User: The target is the plasmid stabilization system protein from Gammaproteobacteria.

Target sequence: MPCEIVWLPSAARDVDRLRSCIKSENPLAAQRAAKRIIEGVNIPQENPEAGAPVAGFIDYRVLMLTFGAGEYIIRYRRETVTRVVIIRVSHSKEDNF

Starting nanobody: QWQLVESGGGLVQAGGSLRLSCTASGFTLSAFSSGWYRQTAGNEREWVAWISSSGLTKYADSVKGRFTISRDNAKNTVYLQMNSLKPEDTAVYYCAAHGWNPEEDRIVSYWGQGTPVTVSS

Model: All structures and outcomes here are computed predictions, with no binding measurements behind them.

User: Numbering each chain sequentially, what does valine in place of Ile107 do in the binder's CDR3?

Model: Ile107 rests against the target's Arg36, Glu39, Gly40, Ile43 and Phe67. The mutation is predicted to be harmless but no help, so the starting design remains the reference. The shorter valine keeps only Arg36 and Glu39, and binder His98 loses target Ile43, apparently at little cost.

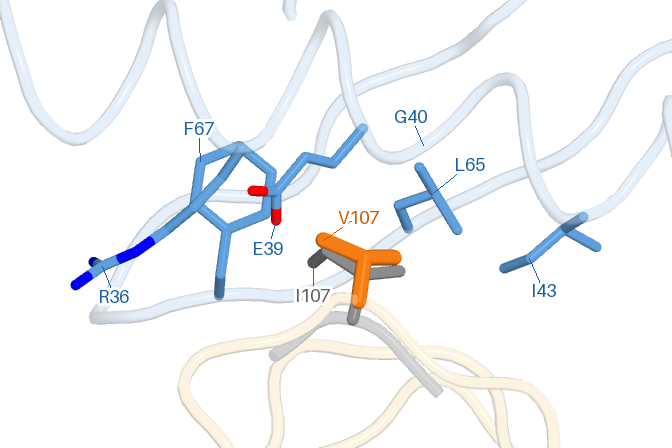
Valine (orange) in place of binder Ile107 (gray), with target residues including Arg36, Glu39 and Ile43 in blue. These views use one predicted model apiece and draw its polar contacts as dashes; the description keeps to bonds found in a majority of the models.

User: What about aspartate in place of Ser52 in CDR2, with glutamate in place of Asp105 in CDR3?

Model: Ser52 touches target Met64 and hydrogen-bonds to Glu71, while Asp105 forms a salt bridge with target Arg36. Predicted affinity falls sharply, and no reliable binding arrangement emerges. Aspartate may repel Glu71, but the two mutations cannot be judged separately.

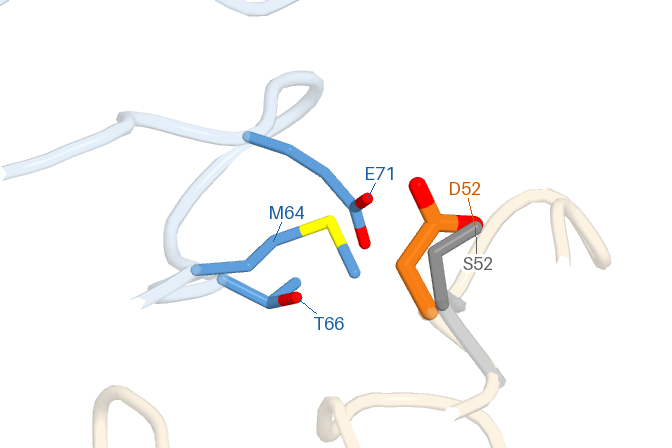
Aspartate in place of Ser52, overlaid on the reference pose near target Met64, Thr66 and Glu71.

User: And alanine in place of Val108, with asparagine in place of Ser109?

Model: In CDR3, Val108 grazes target Ile43 and Ser109 sits against it. This variant is predicted to bind far worse, and its placement is uncertain. Asparagine might fit poorly beside the hydrophobic Ile43, though either change could be responsible.

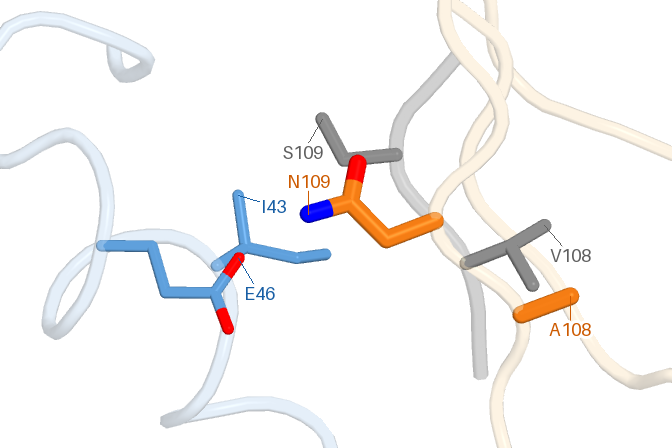
Alanine and asparagine in place of Val108 and Ser109, near target Ile43 and Glu46.

User: How about tyrosine in place of Ser52 and alanine in place of Ser53?

Model: Both CDR2 serines hydrogen-bond to target Glu71, and they touch target Met64 and Thr66, respectively. The modelled interaction gets much weaker, leaving no dependable complex to inspect. Crowding by the tyrosine ring is plausible, although alanine may contribute.

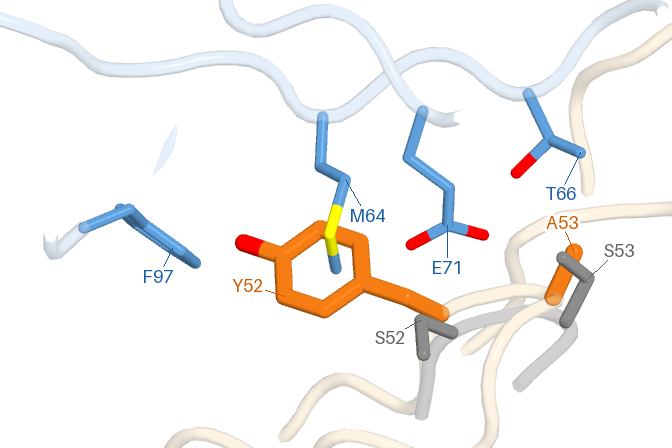
Tyrosine and alanine in place of Ser52 and Ser53, overlaid on the reference pose near target Met64, Thr66 and Glu71.

User: What happens with leucine in place of Gly99 in CDR3?

Model: Gly99 only brushes target Leu65 and Thr66. Leucine is predicted to diminish binding greatly. The binder no longer docks convincingly, perhaps because the loop needs glycine's backbone flexibility or has no room for a large side chain.

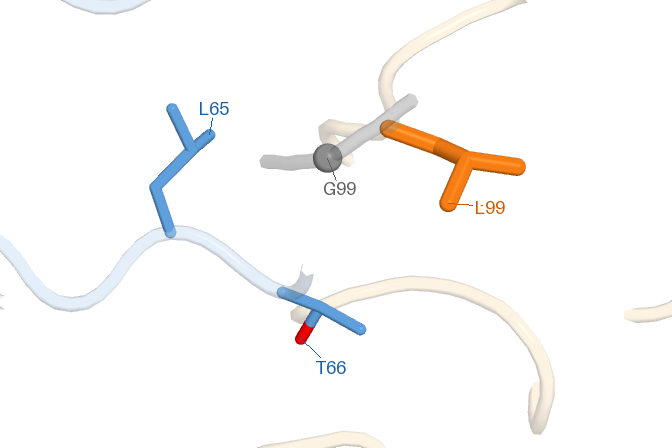
Leucine in place of Gly99, beside target Leu65 and Thr66.

User: What about glycine in place of Ser52?

Model: This removes the side chain that meets target Met64 and bonds to Glu71. Predicted affinity rises sharply, and this variant becomes the reference. Gly52 makes only faint contact, but binder Ser54 now hydrogen-bonds to Glu71, while binder Trp100 loses a backbone bond to target Thr66. Glycine probably lets CDR2 settle more comfortably around Glu71.

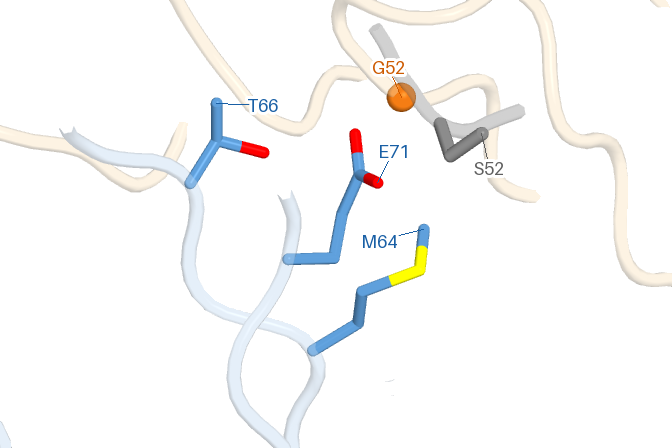
Glycine in place of Ser52, with target Met64, Thr66 and Glu71.

User: And tyrosine in place of Ser53 next door?

Model: Ser53 hydrogen-bonds to target Glu71 through both backbone and side chain. The mutation is predicted to be very harmful. Tyrosine lies against target Thr66, Ala69 and Glu71 and keeps the backbone bond, but loses the side-chain one. Although binder Ser33 and Trp100 gain bonds to Thr66, the ring may be too bulky for this turn.

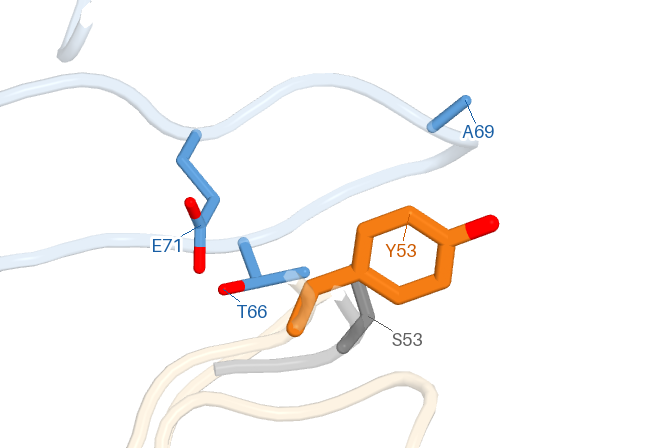
Tyrosine in place of Ser53, with target Thr66, Ala69 and Glu71.

User: What do methionine in place of Trp50 and histidine in place of Lys58 do in CDR2?

Model: Trp50 spans the target's Gly51, Ala52, Val62, Leu63, Met64 and Phe97. Lys58 hydrogen-bonds to target Asn96 and the backbone of Phe97, which it also leans on. The variant is predicted to bind worse. Methionine makes no stable contact, and histidine touches Met64 instead. Uncovering this largely hydrophobic patch and losing the lysine's bonds could both matter.

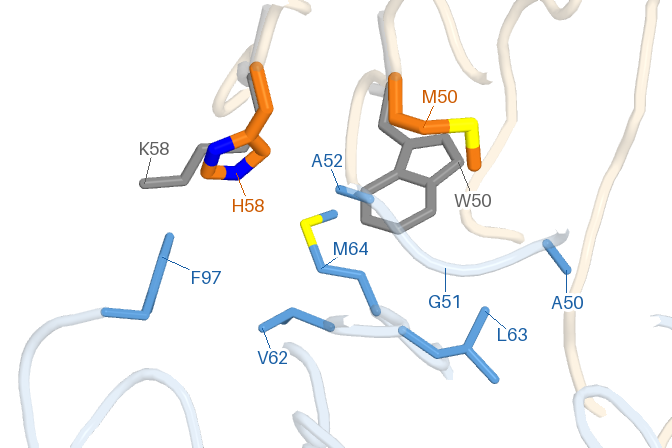
Methionine and histidine in place of Trp50 and Lys58, near target Val62, Leu63, Met64 and Phe97.

User: How does phenylalanine in place of Ser33 in CDR1 fare?

Model: Ser33 touches target Met64 and hydrogen-bonds to its backbone, while its own backbone bonds to target Thr66. The modelled interaction gets weaker. Phenylalanine still touches Met64, but both bonds disappear, suggesting that a small hydroxyl suits this exposed strand backbone better than a ring.

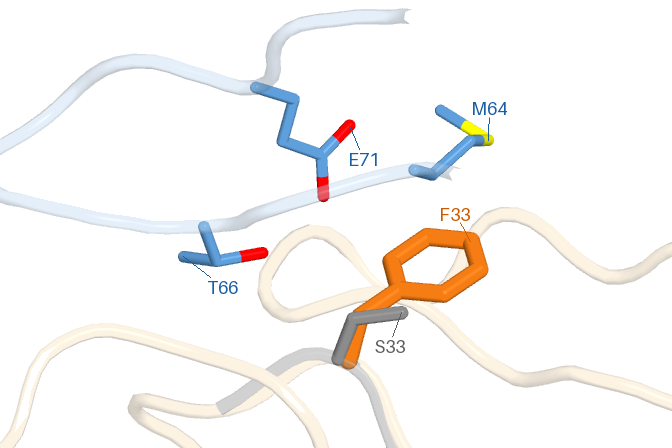
Phenylalanine in place of Ser33, with target Met64, Thr66 and Glu71.

User: And tyrosine in place of Trp100 in CDR3?

Model: Trp100 lies against target Arg36. Predicted affinity is about the same, so the reference stands. Tyrosine keeps that contact, hydrogen-bonds to Arg36, reaches target Phe67 and restores the backbone bond to Thr66. The contacts do not explain why these additions bring no gain.

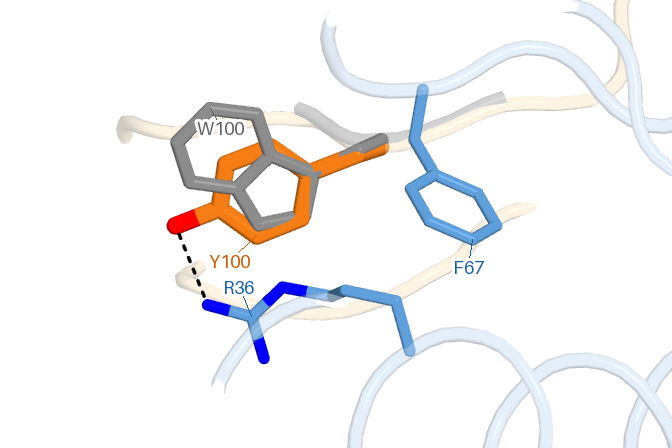
Tyrosine in place of Trp100, beside target Arg36 and Phe67.

User: What about glycine in place of Ser53?

Model: Ser53 holds target Glu71 through its hydroxyl and backbone. Glycine is predicted to boost binding, and it joins Gly52 in the reference. Its backbone bonds to both target Thr66 and Glu71. Binder Leu56 now meets target Met64 and Glu71, and binder Arg106 forms a salt bridge with target Glu46, though some packing elsewhere is lost. A more flexible turn may let the backbone approach more closely.

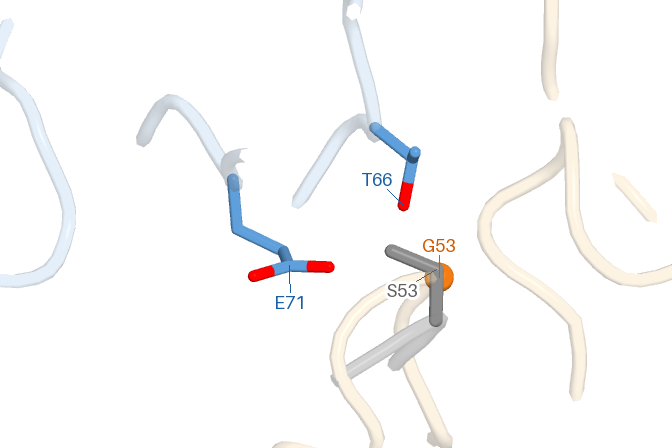
Glycine in place of Ser53, with target Thr66 and Glu71.

User: What follows from tyrosine in place of Leu56, with asparagine in place of Ser109?

Model: Leu56 in CDR2 rests on target Met64 and Glu71, while Ser109 in CDR3 now only skims target Ile43. Predicted affinity falls steeply, with no trustworthy pose. Asn109 also appears in an earlier poor variant, which casts suspicion on it without isolating it.

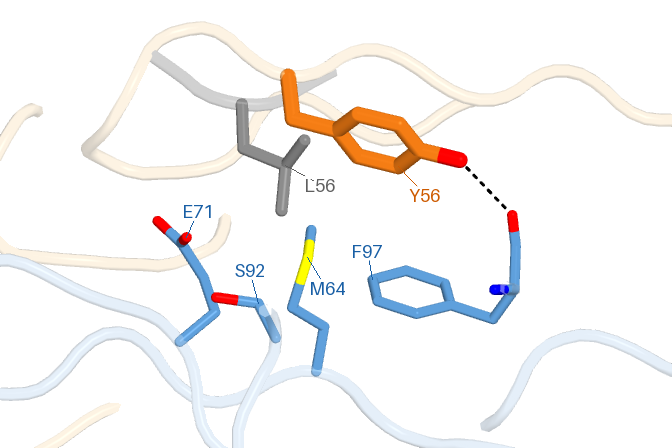
Tyrosine in place of Leu56, near target Met64, Glu71, Ser92 and Phe97.

User: And glutamine in place of Lys58?

Model: This CDR2 lysine hydrogen-bonds to target Asn96 and lies along Phe97. The variant is predicted to bind much worse. Glutamine loses both and merely grazes target Ala52, while binder Trp50 loses target Gly51 and Phe97. Lysine's reach and positive charge probably help hold the target's C-terminal end.

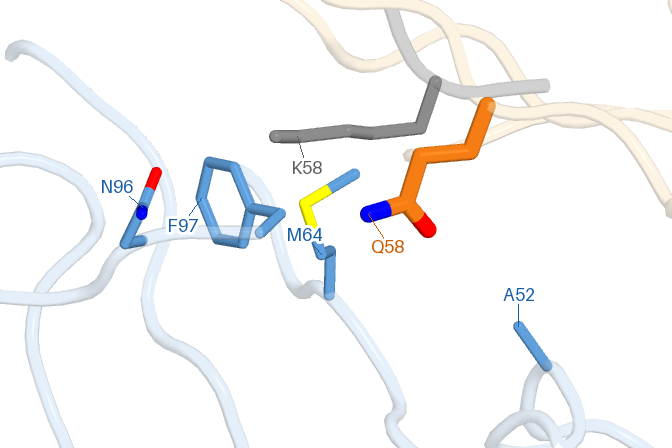
Glutamine in place of Lys58, with target Ala52, Asn96 and Phe97.

User: How about phenylalanine in place of Gly52?

Model: Gly52 lightly touches target Met64, Thr66 and Glu71. The modelled interaction gets far weaker, and the binder cannot be placed with confidence. Taken with the other variants here, this suggests that the position has very little room for a side chain.

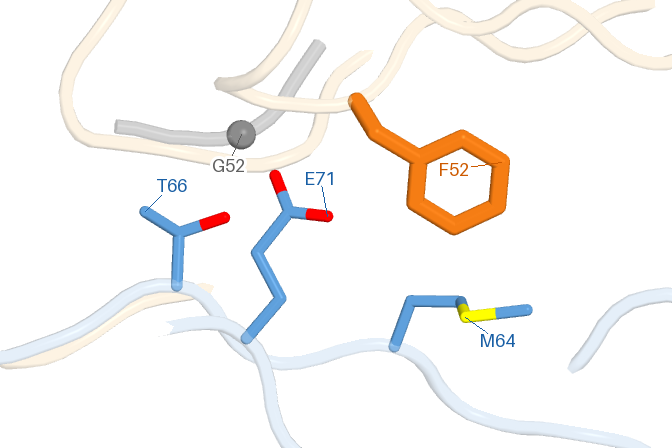
Phenylalanine in place of Gly52, near target Met64, Thr66 and Glu71.

User: What does tyrosine in place of Leu56 do alone?

Model: Leu56 contacts target Met64 and Glu71. The mutation is predicted to be harmful, though less so than with Asn109, implying that asparagine adds its own cost. Tyrosine keeps only Met64, binder Trp50 and Lys58 both lose target Phe97, and Lys58 loses target Asn96. The larger ring may disturb their hold on the target's tail.

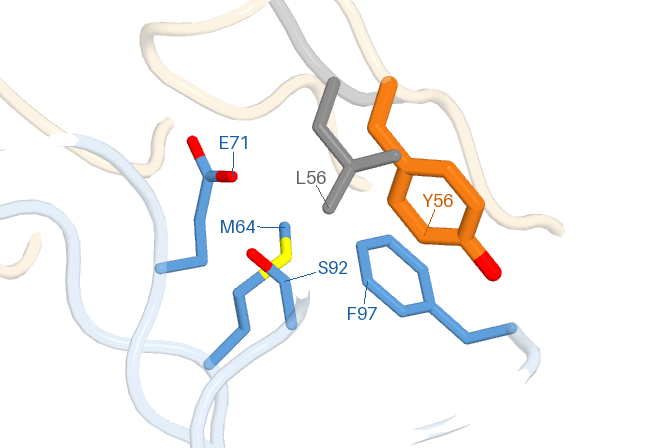
Tyrosine in place of Leu56, with target Met64, Glu71 and Phe97.

User: And phenylalanine in place of Ser54 in CDR2?

Model: Ser54 bonds to target Glu71 through its backbone and hydroxyl. Predicted affinity falls. The ring spreads over target Thr66, Ala69, Gly70 and Glu71, but only the backbone bond survives. Binder Lys58 and Arg106 also lose their links to target Asn96 and Glu46. A hydroxyl probably suits the carboxylate better than extra nonpolar surface does.

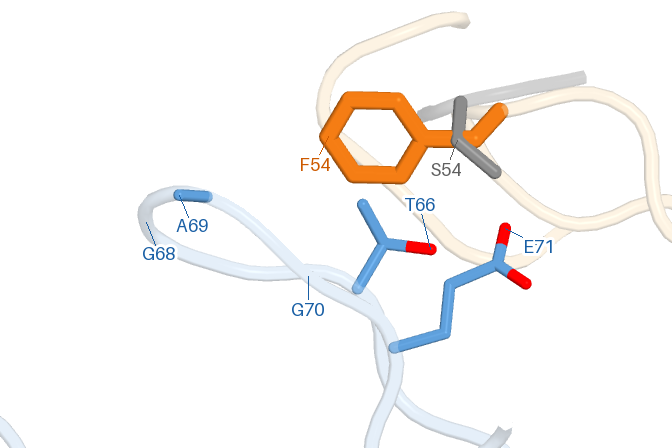
Phenylalanine in place of Ser54, with target Thr66, Ala69, Gly70 and Glu71.

User: What about aspartate in place of Ala31 in CDR1, with serine in place of Gly53?

Model: Ala31 scarcely reaches target Thr66, while Gly53's backbone bonds to target Thr66 and Glu71. The pair is predicted to diminish binding. Aspartate stays peripheral, serine bonds only to Glu71, and binder Leu56 loses target Met64 and Glu71. This fits the earlier preference for glycine at 53, although aspartate may share the cost.

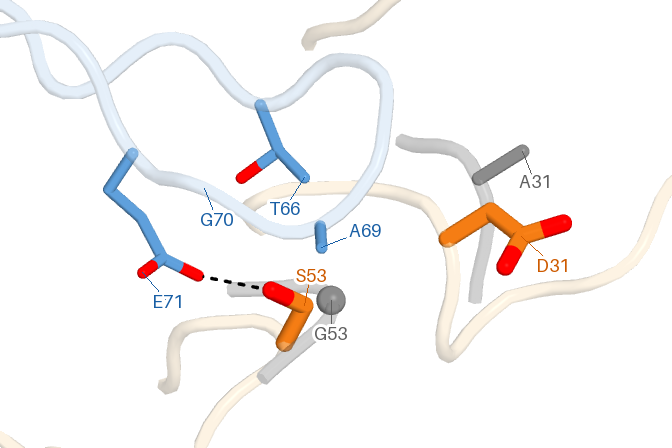
Aspartate and serine in place of Ala31 and Gly53, near target Thr66, Ala69 and Glu71.

User: How do valine in place of Ile107 and asparagine in place of Val108 fare together?

Model: In CDR3, Ile107 now touches target Glu39, Gly40, Ile43 and Phe67, and its backbone bonds to target Asn42. Val108 brushes Ile43. The modelled interaction gets stronger, and both mutations enter the reference. Valine keeps isoleucine's contacts, adding target Arg36 and a backbone bond to Glu39, while asparagine still only brushes Ile43. The loop may sit better against the target helix, but neither mutation is isolated in this background.

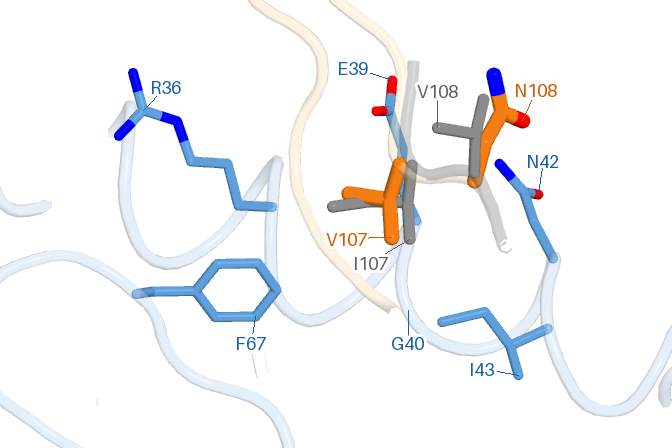
Valine and asparagine in place of Ile107 and Val108, with target Arg36, Glu39, Asn42 and Ile43.

User: And phenylalanine in place of Trp100?

Model: Trp100 still leans on target Arg36. The mutation is predicted to be harmless, with no clear gain, so the reference keeps tryptophan. Phenylalanine makes the same contact, suggesting that any of the aromatic rings tried can offer arginine a suitable face.

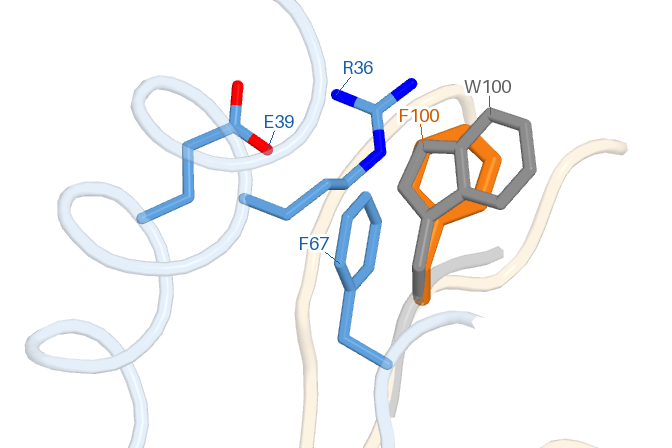
Phenylalanine in place of Trp100, near target Arg36, Glu39 and Phe67.

User: Which design comes out best overall?

Model: The variant carrying Gly52, Gly53, Val107 and Asn108, which is predicted to bind far better than the start and has a confidently modelled interface.

Its sequence: QWQLVESGGGLVQAGGSLRLSCTASGFTLSAFSSGWYRQTAGNEREWVAWIGGSGLTKYADSVKGRFTISRDNAKNTVYLQMNSLKPEDTAVYYCAAHGWNPEEDRVNSYWGQGTPVTVSS

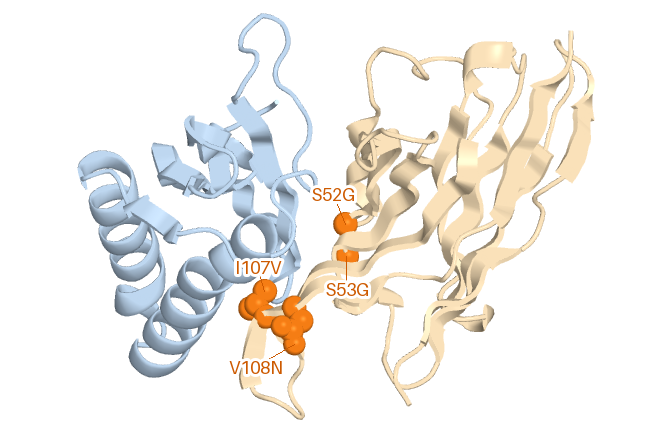
The whole final complex, with the target pale blue, the binder pale orange and side chains that differ from the start as orange spheres.

User: What does this target want from a binder?

Model: The predictions favor a compact CDR2 turn, with glycines at 52 and 53 beside target Thr66 and Glu71, and serine at 54 bonding to Glu71. Nearby, they favor tryptophan at 50 over the target's hydrophobic patch, leucine at 56 against target Met64, and lysine at 58 reaching target Asn96 and Phe97. In CDR1, serine at 33 suits the target's strand backbone.

In CDR3, they favor glycine at 99, an aromatic ring at 100 against target Arg36, and valine at 107 on the target helix, paired with asparagine at 108. Binder Tyr37 bonds to the backbone of target Ala50, and binder Glu44, Arg45, Asp105 and Arg106 form salt bridges with target Arg78, Glu49, Lys35 and Glu46, respectively, though no variant isolates their value.

The predictions disfavor rings at binder positions 33, 52, 53, 54 and 56, leucine at 99, glutamine at 58 and probably asparagine at 109. Around the CDR2 turn especially, room for the backbone and well-placed hydrogen bonds appear to matter more than added bulk.